Side-chain swaps in a nanobody against a Leucobacter DUF6891 protein

Target, a DUF6891 domain-containing protein from Leucobacter (possibly a single domain of it): MTEQAAAPVSTLAPAFAALGEIGVLAREAFPCCGSCGDAEIGAARDDSRVWRGYLFFDTQDAGNIAWDGDTHVSYGAFLDAYVTGDEWESLPEAAQESRYAEIVTALLLDEVFPVLERHGVTVTWNRDLATRVLLSGVALLEP

Starting nanobody, numbered sequentially along the chain: DVQLVESGGGLVQPGGSLRLSCAASESIFGILALAWYRQGPGEQRELVAVINDYGIKEYADSVKGRFTISRDNAKNMVYLLMSNLRPEDTAVYYCNRSENAPWGQGTQVTVSS

Predicted starting complex, target first:
């Protein structure tokens, strides 16, 4: 059974579909709150392809599109696409943090952002994993 | 199919501490996030704490500073260390990987003087 796509919410939908083609699980208006998002996006991953990373904005962030034409997205990498469990657990905590930062930064800068920019989306990020990425030039789709 | 079994609940006095354990039947590496939820008497189940696979932790406001979630991939365990317990922390506590995954039986925590 193929993954069912949610109804498009914004003009980001074609870009998010293109991210799916490169193994980035991208969701609009997902889920209800930020603290739930990481658990729920991990559970939304299926086995239709090798998922390498994820990106989403929640329903509150969707509201910002209507007001400002922009939204902030949460993001990350699916570690099991990059390292084995044994390799990961052999690393001390500081090395785990550095390795994750390298993986996410490369994924965003080298692959995700070029896709978004080719779809006309303006991307702003300070390269700090503690902060979300700002996407601008976005509009809600009318019902 | 990963099964998650909660344990470590019990009766404690206000101000006390308790450590809950969540044992997985298989490797938890590759599970992006694991979380503790709780459901108090007559209440809806609520998220308490979440830990992702690279160690970022988030907590409900009601437990910040008092609860600590941790994850041991080598032992396939998730823990919730609860300190300075209050009567309102009385609930059945559940470990799960998402709200849509099957729920275990949970472990009862009762805080009473």
């Amino acid at each position: 059974m193929t993954e069912q796509a949610a109804a498009p919410v914004s003009t980001l939908a074609p870009a998010f579909a293109a991210l799916g083609e490169i193994g980035v699980l991208a969701r609009e208006a997902f889920p209800c709150c930020g603290s739930c998002g990481d658990a729920e996006i991990g559970a939304a991953r299926d086995d239709s392809r090798v998922w390498r990373g994820y990106l989403f904005f929640d329903t509150q962030d969707a509201g910002n599109i209507a007001w400002d034409g922009d939204t902030h997205v949460s993001y990350g990498a699916f570690l099991d696409a990059y390292v084995t469990g044994d390799e990961w657990e052999s690393l001390p905590e500081a090395a785990q943090e550095s390795r994750y930062a390298e993986i996410v930064t490369a994924l965003l800068l080298d692959e995700v952002f070029p896709v978004l920019e080719r779809h006309g989306v303006t991307v702003t990020w300070n390269r700090d994993l503690a902060t979300r990425v700002l996407l601008s030039g976005v509009a809600l789709l009318e019902p | 199919d990963v099964q998650l079994v909660e344990s470590g609940g019990g009766l404690v006095q206000p101000g006390g501490s308790l450590r809950l354990s969540c044992a997985a039947s298989e490797s938890i590496f590759g599970i992006l996030a694991l979380a503790w939820y709780r459901q108090g008497p007559g209440e809806q189940r609520e998220l308490v704490a979440v830990i992702n696979d690279y160690g970022i932790k988030e907590y409900a406001d009601s437990v910040k500073g008092r609860f600590t979630i941790s994850r041991d991939n080598a032992k396939n365990m998730v823990y919730l260390l609860m300190s300075n317990l209050r009567p309102e922390d009385t609930a059945v506590y559940y470990c799960n990987r998402s709200e849509n995954a099957p729920w275990g039986q949970g472990t009862q925590v009762t805080v009473s003087s």

All structures and binding outcomes here came from prediction, and none was measured.

Candidate 1. E99G changed a CDR3 residue of the binder whose backbone hydrogen-bonded to target E40. Modelled with the target, the variant seemed a far weaker binder than the starting design and was dropped. It had no reliable pose. Glycine can make the same backbone bond, so that contact does not explain the result, though added flexibility may have unsettled the loop.

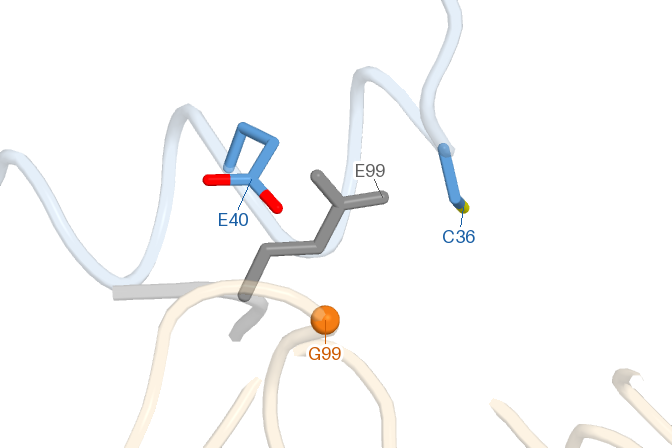
E99G near target C36 and E40, with the old side chain gray, the new one orange and target residues blue. Each close-up shows one of several predicted models, with close polar atoms joined by dashes; the description keeps to bonds found in a majority of the models.

Candidate 2. L32G removed a CDR1 side chain that lay against target G42, Y54 and F78. The prediction was that it probably left the binder holding the target much less tightly, and it was discarded. No convincing complex emerged. Glycine presumably left this largely nonpolar patch uncovered.

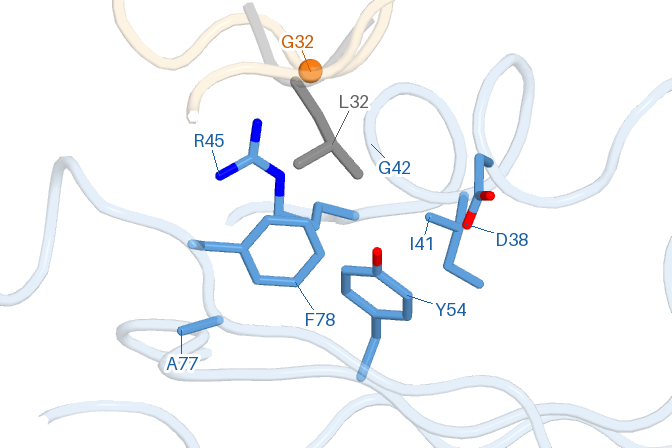
L32G with target D38, G42, Y54 and F78.

Candidate 3. E58D shortened a CDR2 residue that had no consistent contact with the target. By prediction, it made the binder neither tighter nor looser, so the starting design stayed. D58 also made no lasting contact, which probably explains the indifference. Elsewhere, binder N100 gained a hydrogen bond to target E40, and binder L47 lost touch with target C36.

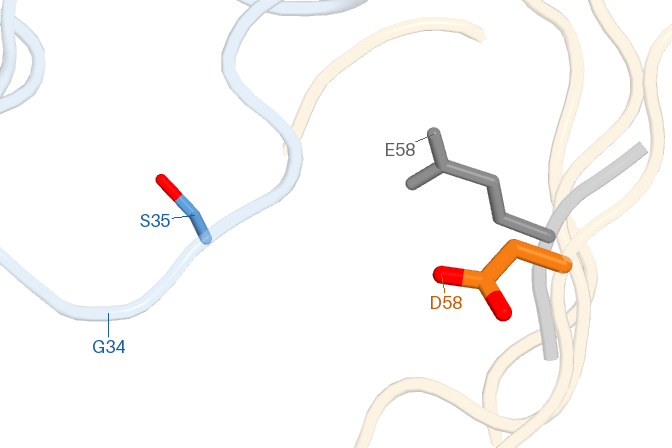
E58D near target G34 and S35.

Candidate 4. A33P replaced a CDR1 alanine that rested on target D38 and A39. The modelled variant appeared to be a much weaker binder and was set aside. It could not be placed with confidence. Proline lacks a backbone NH and restricts the chain's angles, which may have distorted the end of CDR1.

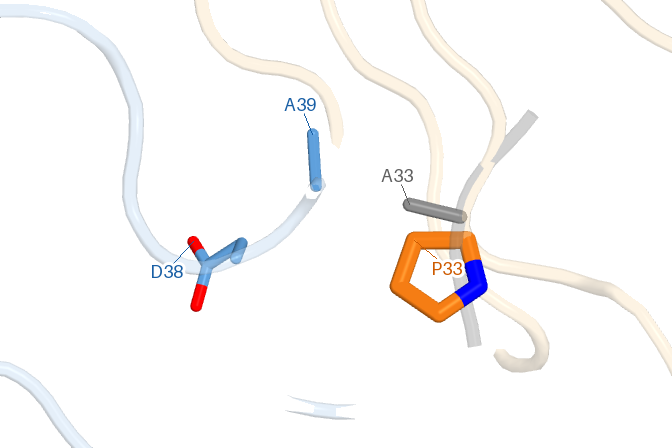
A33P beside target D38 and A39.

Candidate 5. In F29S+S98D, the CDR1 phenylalanine had covered target L79, D80, T84, G85 and W88, while the CDR3 serine had only grazed target A39, E40 and A43. The pair was predicted to leave the binder far less tightly bound and was rejected. The model found no dependable pose. Serine gave up a broad nonpolar surface and aspartate brought negative charge near target E40, so either could have been responsible.

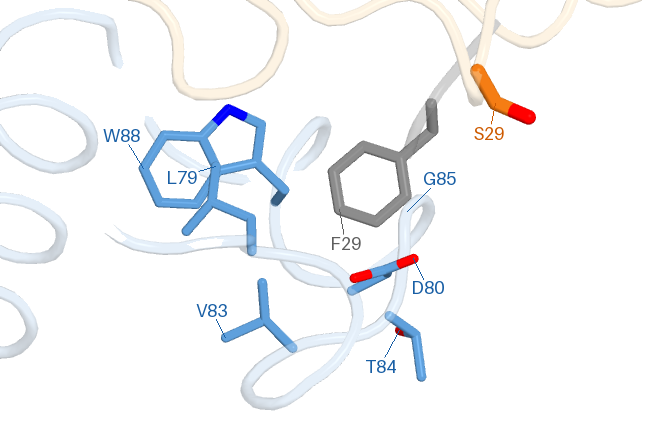
F29S with target L79, D80, T84 and W88.

Candidate 6. A33V+G55R enlarged the alanine lying on target D38 and A39 and replaced a CDR2 glycine that had no stable contact. Together they made a tighter binder in the prediction, and this became the best design so far. V33 kept the alanine's partners, while R55 formed a salt bridge with target E89 and a hydrogen bond to target Q96. Binder F29 also reached target V83, and binder N100 hydrogen-bonded to target E40. A positive charge beside this acidic helix is a plausible source of the gain, but neither swap was tried alone.

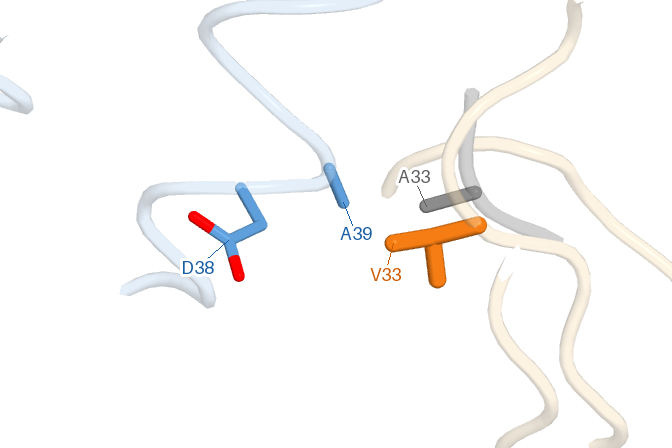
A33V next to target D38 and A39.

Candidate 7. F29I+L32M changed the phenylalanine spanning target L79 to W88 and the leucine on target G42, Y54 and F78. The modelled variant seemed a far weaker binder than the best design so far and was not kept. Its placement was uncertain. Both new side chains were hydrophobic, which suggests that shape mattered at one or both sites.

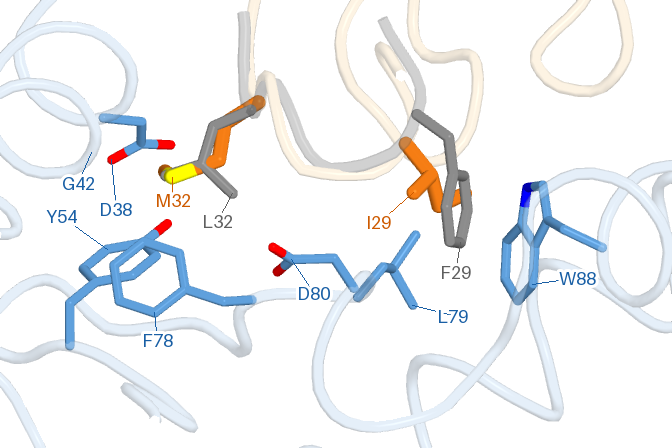
F29I+L32M with target G42, Y54, F78, L79 and W88.

Candidate 8. L32F put an aromatic ring in place of the leucine touching target G42, Y54 and F78. Predicted binding was much less tight, and the swap was dropped. No trustworthy pose was found. Since glycine had also fared badly here, the site seemed to have room for a modest side chain but not a bulky ring.

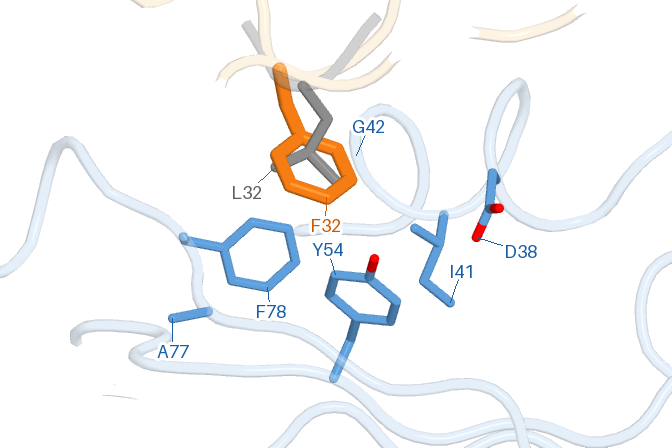
L32F among target I41, G42, Y54 and F78.

Candidate 9. L32P replaced the same leucine, on target G42, Y54 and F78, with a compact ring. It was predicted to make the binder far looser than the best design so far, which stood. P32 still met target G42 and F78 but no longer reached target Y54, and binder S98 came against target E40. The shorter reach or stiffer backbone may have been costly with the rest of CDR1 unchanged.

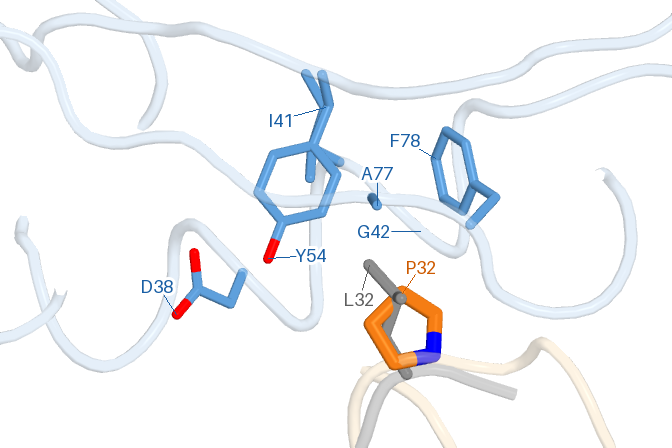
L32P among target D38, G42, Y54 and F78.

Candidate 10. F29M+D53I changed the phenylalanine lying across target L79, D80, V83, T84, G85 and W88, along with a CDR2 aspartate that also touched target L79. In the model this variant looked a much weaker binder, and it was discarded. It did not settle into a credible complex. Flexible methionine or branched isoleucine may have disturbed the fit around target L79, but their effects could not be separated.

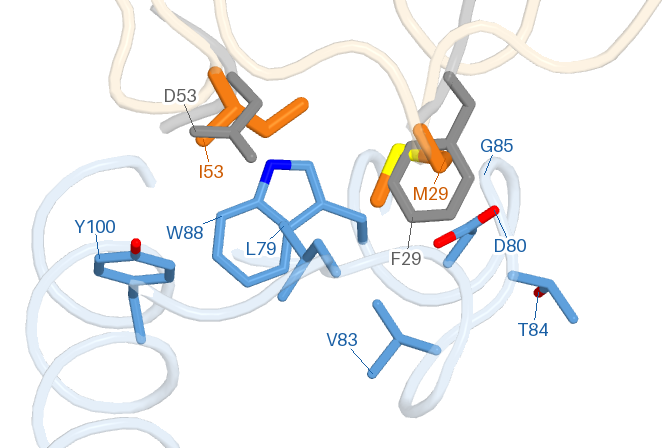
F29M+D53I with target L79, D80, W88 and Y100.

Candidate 11. F29L+L32P changed the phenylalanine on the target's L79 to W88 patch and the leucine on target G42, Y54 and F78. The pair was predicted to leave the binder holding on more tightly, and it became the best design so far. L29 kept the phenylalanine's partners except G85, and P32 sat on target G42 and F78. Binder R55 now leaned on target Q96, and the backbone of framework N73 hydrogen-bonded to target E89. However, binder D72 came close to the like charge of that glutamate, and binder Y54 left target W88. Only F29L separated this from candidate 9, so leucine made the difference when P32 was present. Perhaps the smaller side chain let the stiffened loop seat differently.

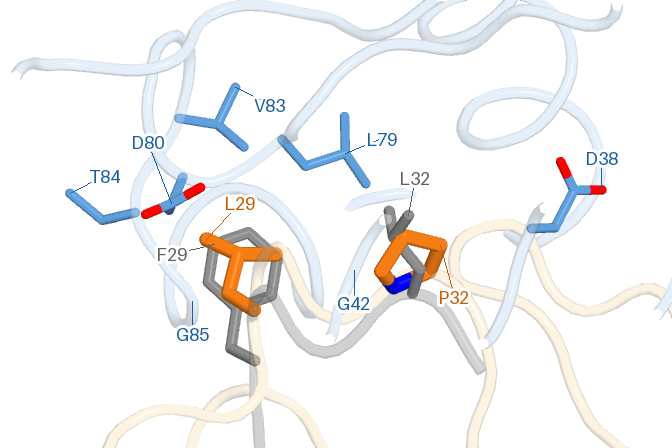
F29L+L32P with target G42, L79, D80, V83 and T84.

Candidate 12. L29G+R55Y removed the leucine on target L79, D80, V83, T84 and W88, plus the arginine that paired with target E89 and touched E93 and Q96. The computed result was a far looser binder, which was rejected. There was no reliable pose. Losing the nonpolar contact, the positive charge or both could account for that.

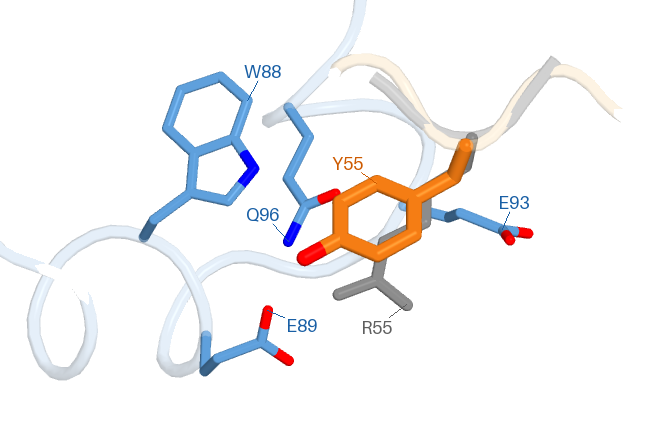
R55Y, with the variant laid onto the earlier design's pose, near target W88, E89, E93 and Q96.

Candidate 13. D53W+Y54T altered neighbouring CDR2 residues. The aspartate had touched target L79 and hydrogen-bonded through its backbone to target W88, and the binder's tyrosine had lain on target E97 and Y100. The modelled variant seemed far weaker and was set aside. No pose was convincing. Tryptophan may have crowded one site, or threonine may have left the other underfilled.

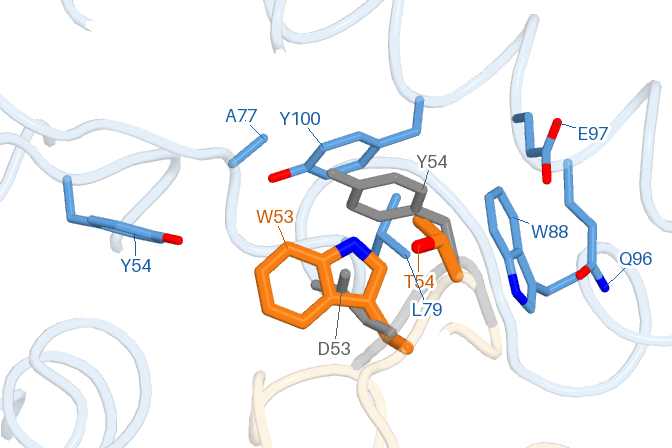
D53W+Y54T with target L79, W88, E97 and Y100.

Candidate 14. L29H+N100M replaced the leucine on the target's L79 to W88 patch and the CDR3 asparagine hydrogen-bonded to target E40. The prediction was for much less tight binding, so neither swap was kept. H29 covered much of the same patch and hydrogen-bonded to the backbone of target V83. M100 touched target E40 without a hydrogen bond, while binder S98 and the E99 backbone picked up contacts with it. Binder R55 no longer leaned on target Q96, N73 lost its backbone bond to target E89, and D72 moved away from that residue. The new contacts apparently did not make up for a polar ring on a largely nonpolar patch, the lost bonds, or both.

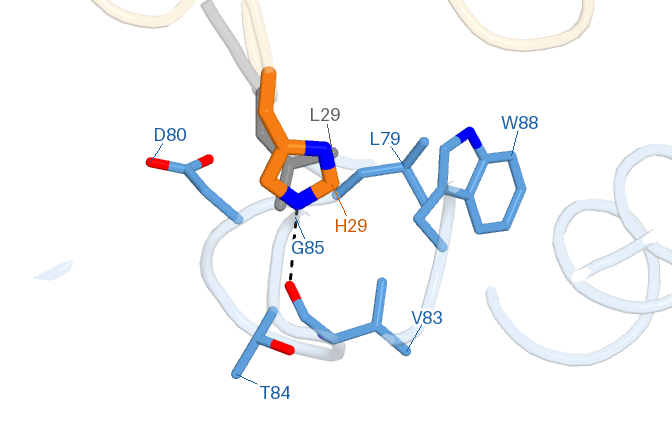
L29H with target L79, V83, T84 and W88.

Candidate 15. L29G+S98A stripped away the leucine on target L79, D80, V83, T84 and W88, and took the hydroxyl from a serine resting on target A39. It was predicted to make the binder far looser and was dropped. Its position on the target was unresolved. The glycine, shared with candidate 12, was the likelier cause, although it was never tested alone.

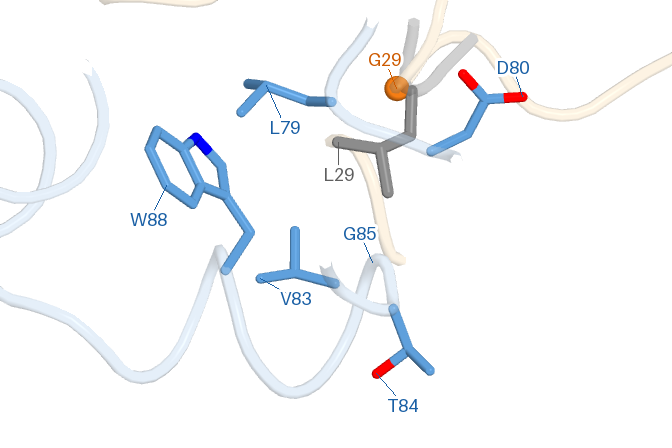
L29G, with the variant laid onto the earlier design's pose, near target L79, V83, T84 and W88.

Candidate 16. R55K exchanged the arginine that formed a salt bridge with target E89, touched E93 and Q96, and hydrogen-bonded to Q96. The modelled variant seemed a stronger binder and became the best design so far. K55 kept the salt bridge, the E93 contact and the hydrogen bond, but no longer lay against Q96. Binder Y54 now did so, and binder K57 formed a salt bridge with target E93. The slimmer lysine may have preserved the charge pairing while making room for its neighbours.

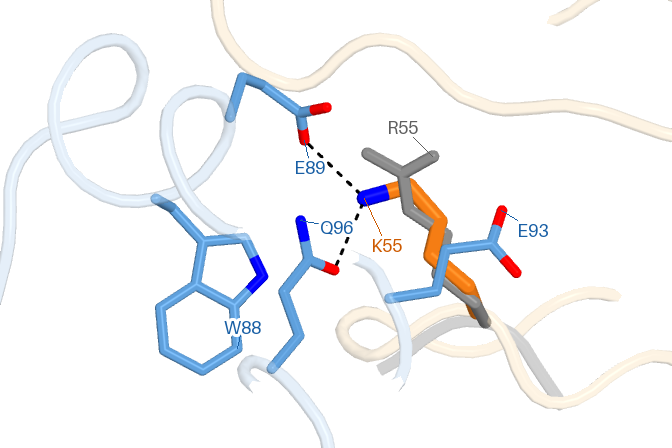
R55K with target W88, E89, E93 and Q96.

Candidate 17. Y54W enlarged the binder's tyrosine on target Q96, E97 and Y100. It probably left the binder less tightly bound, according to the prediction, and tyrosine stayed. W54 kept those partners and added target W88, so the contacts do not explain the decline. The larger ring may have fitted with some strain.

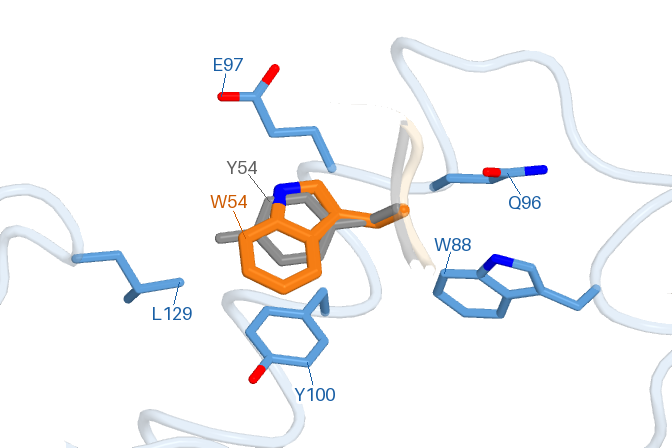
Y54W with target W88, Q96, E97 and Y100.

Candidate 18. D53Q+K55H changed the aspartate beside target L79 and W88 and the lysine engaging target E89, E93 and Q96. The computed binding was neither clearly tighter nor looser, so the best design so far remained. Q53 kept the aspartate's contacts and added hydrogen bonds to the backbone of target A77 and L79. H55 retained target E93 and Q96 but lost the salt bridge to E89. Binder P32 reached target D38, and binder S98 lost a hydrogen bond to target E40. The gains and losses may have cancelled.

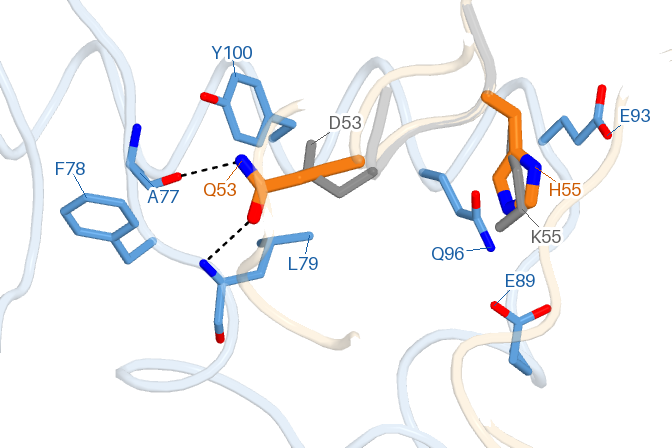
D53Q+K55H with target A77, L79, E89, E93 and Q96.

The best design overall was candidate 16, which carried F29L+L32P+A33V+G55K relative to the start. It was predicted to bind far better than the starting nanobody, with a confidently modelled interface.

Its sequence: DVQLVESGGGLVQPGGSLRLSCAASESILGIPVLAWYRQGPGEQRELVAVINDYKIKEYADSVKGRFTISRDNAKNMVYLLMSNLRPEDTAVYYCNRSENAPWGQGTQVTVSS

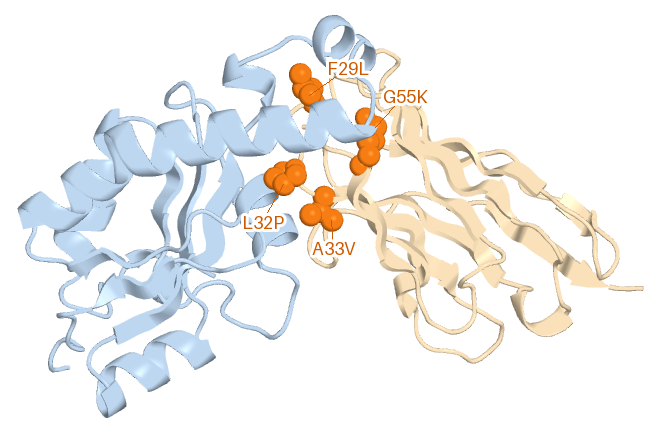
The whole final complex, with the target pale blue, the binder pale orange and the side chains that differ from the start as orange spheres.

In CDR1, the predictions favored nonpolar side chains of modest size. Leucine at binder position 29 covered target L79, V83 and W88, proline at 32 met target G42 and F78, and valine at 33 rested on target D38 and A39. Proline at 32 was favored only alongside L29, so these positions are best judged together. The backbone of binder G30 also hydrogen-bonded to target R45.

In CDR2, they favored positive charge facing the target's acidic helix, with K55 paired to target E89 and K57 to target E93. Lysine outdid arginine at 55, and tyrosine outdid tryptophan at 54, against target Q96, E97 and Y100. Histidine at 55 was tolerated alongside glutamine at 53. Framework N73 and A74 added contacts with target E89. In CDR3, the small polar S98 and N100 hydrogen-bonded to target E40, and R97 to the backbone of target G42.

The predictions argued against glycine or phenylalanine at binder position 32, proline at 33 and glycine at 99. Very small or polar residues at 29 also fared badly, though always in company with another swap. Throughout, fit and complementary charge seemed to count for more than bulk.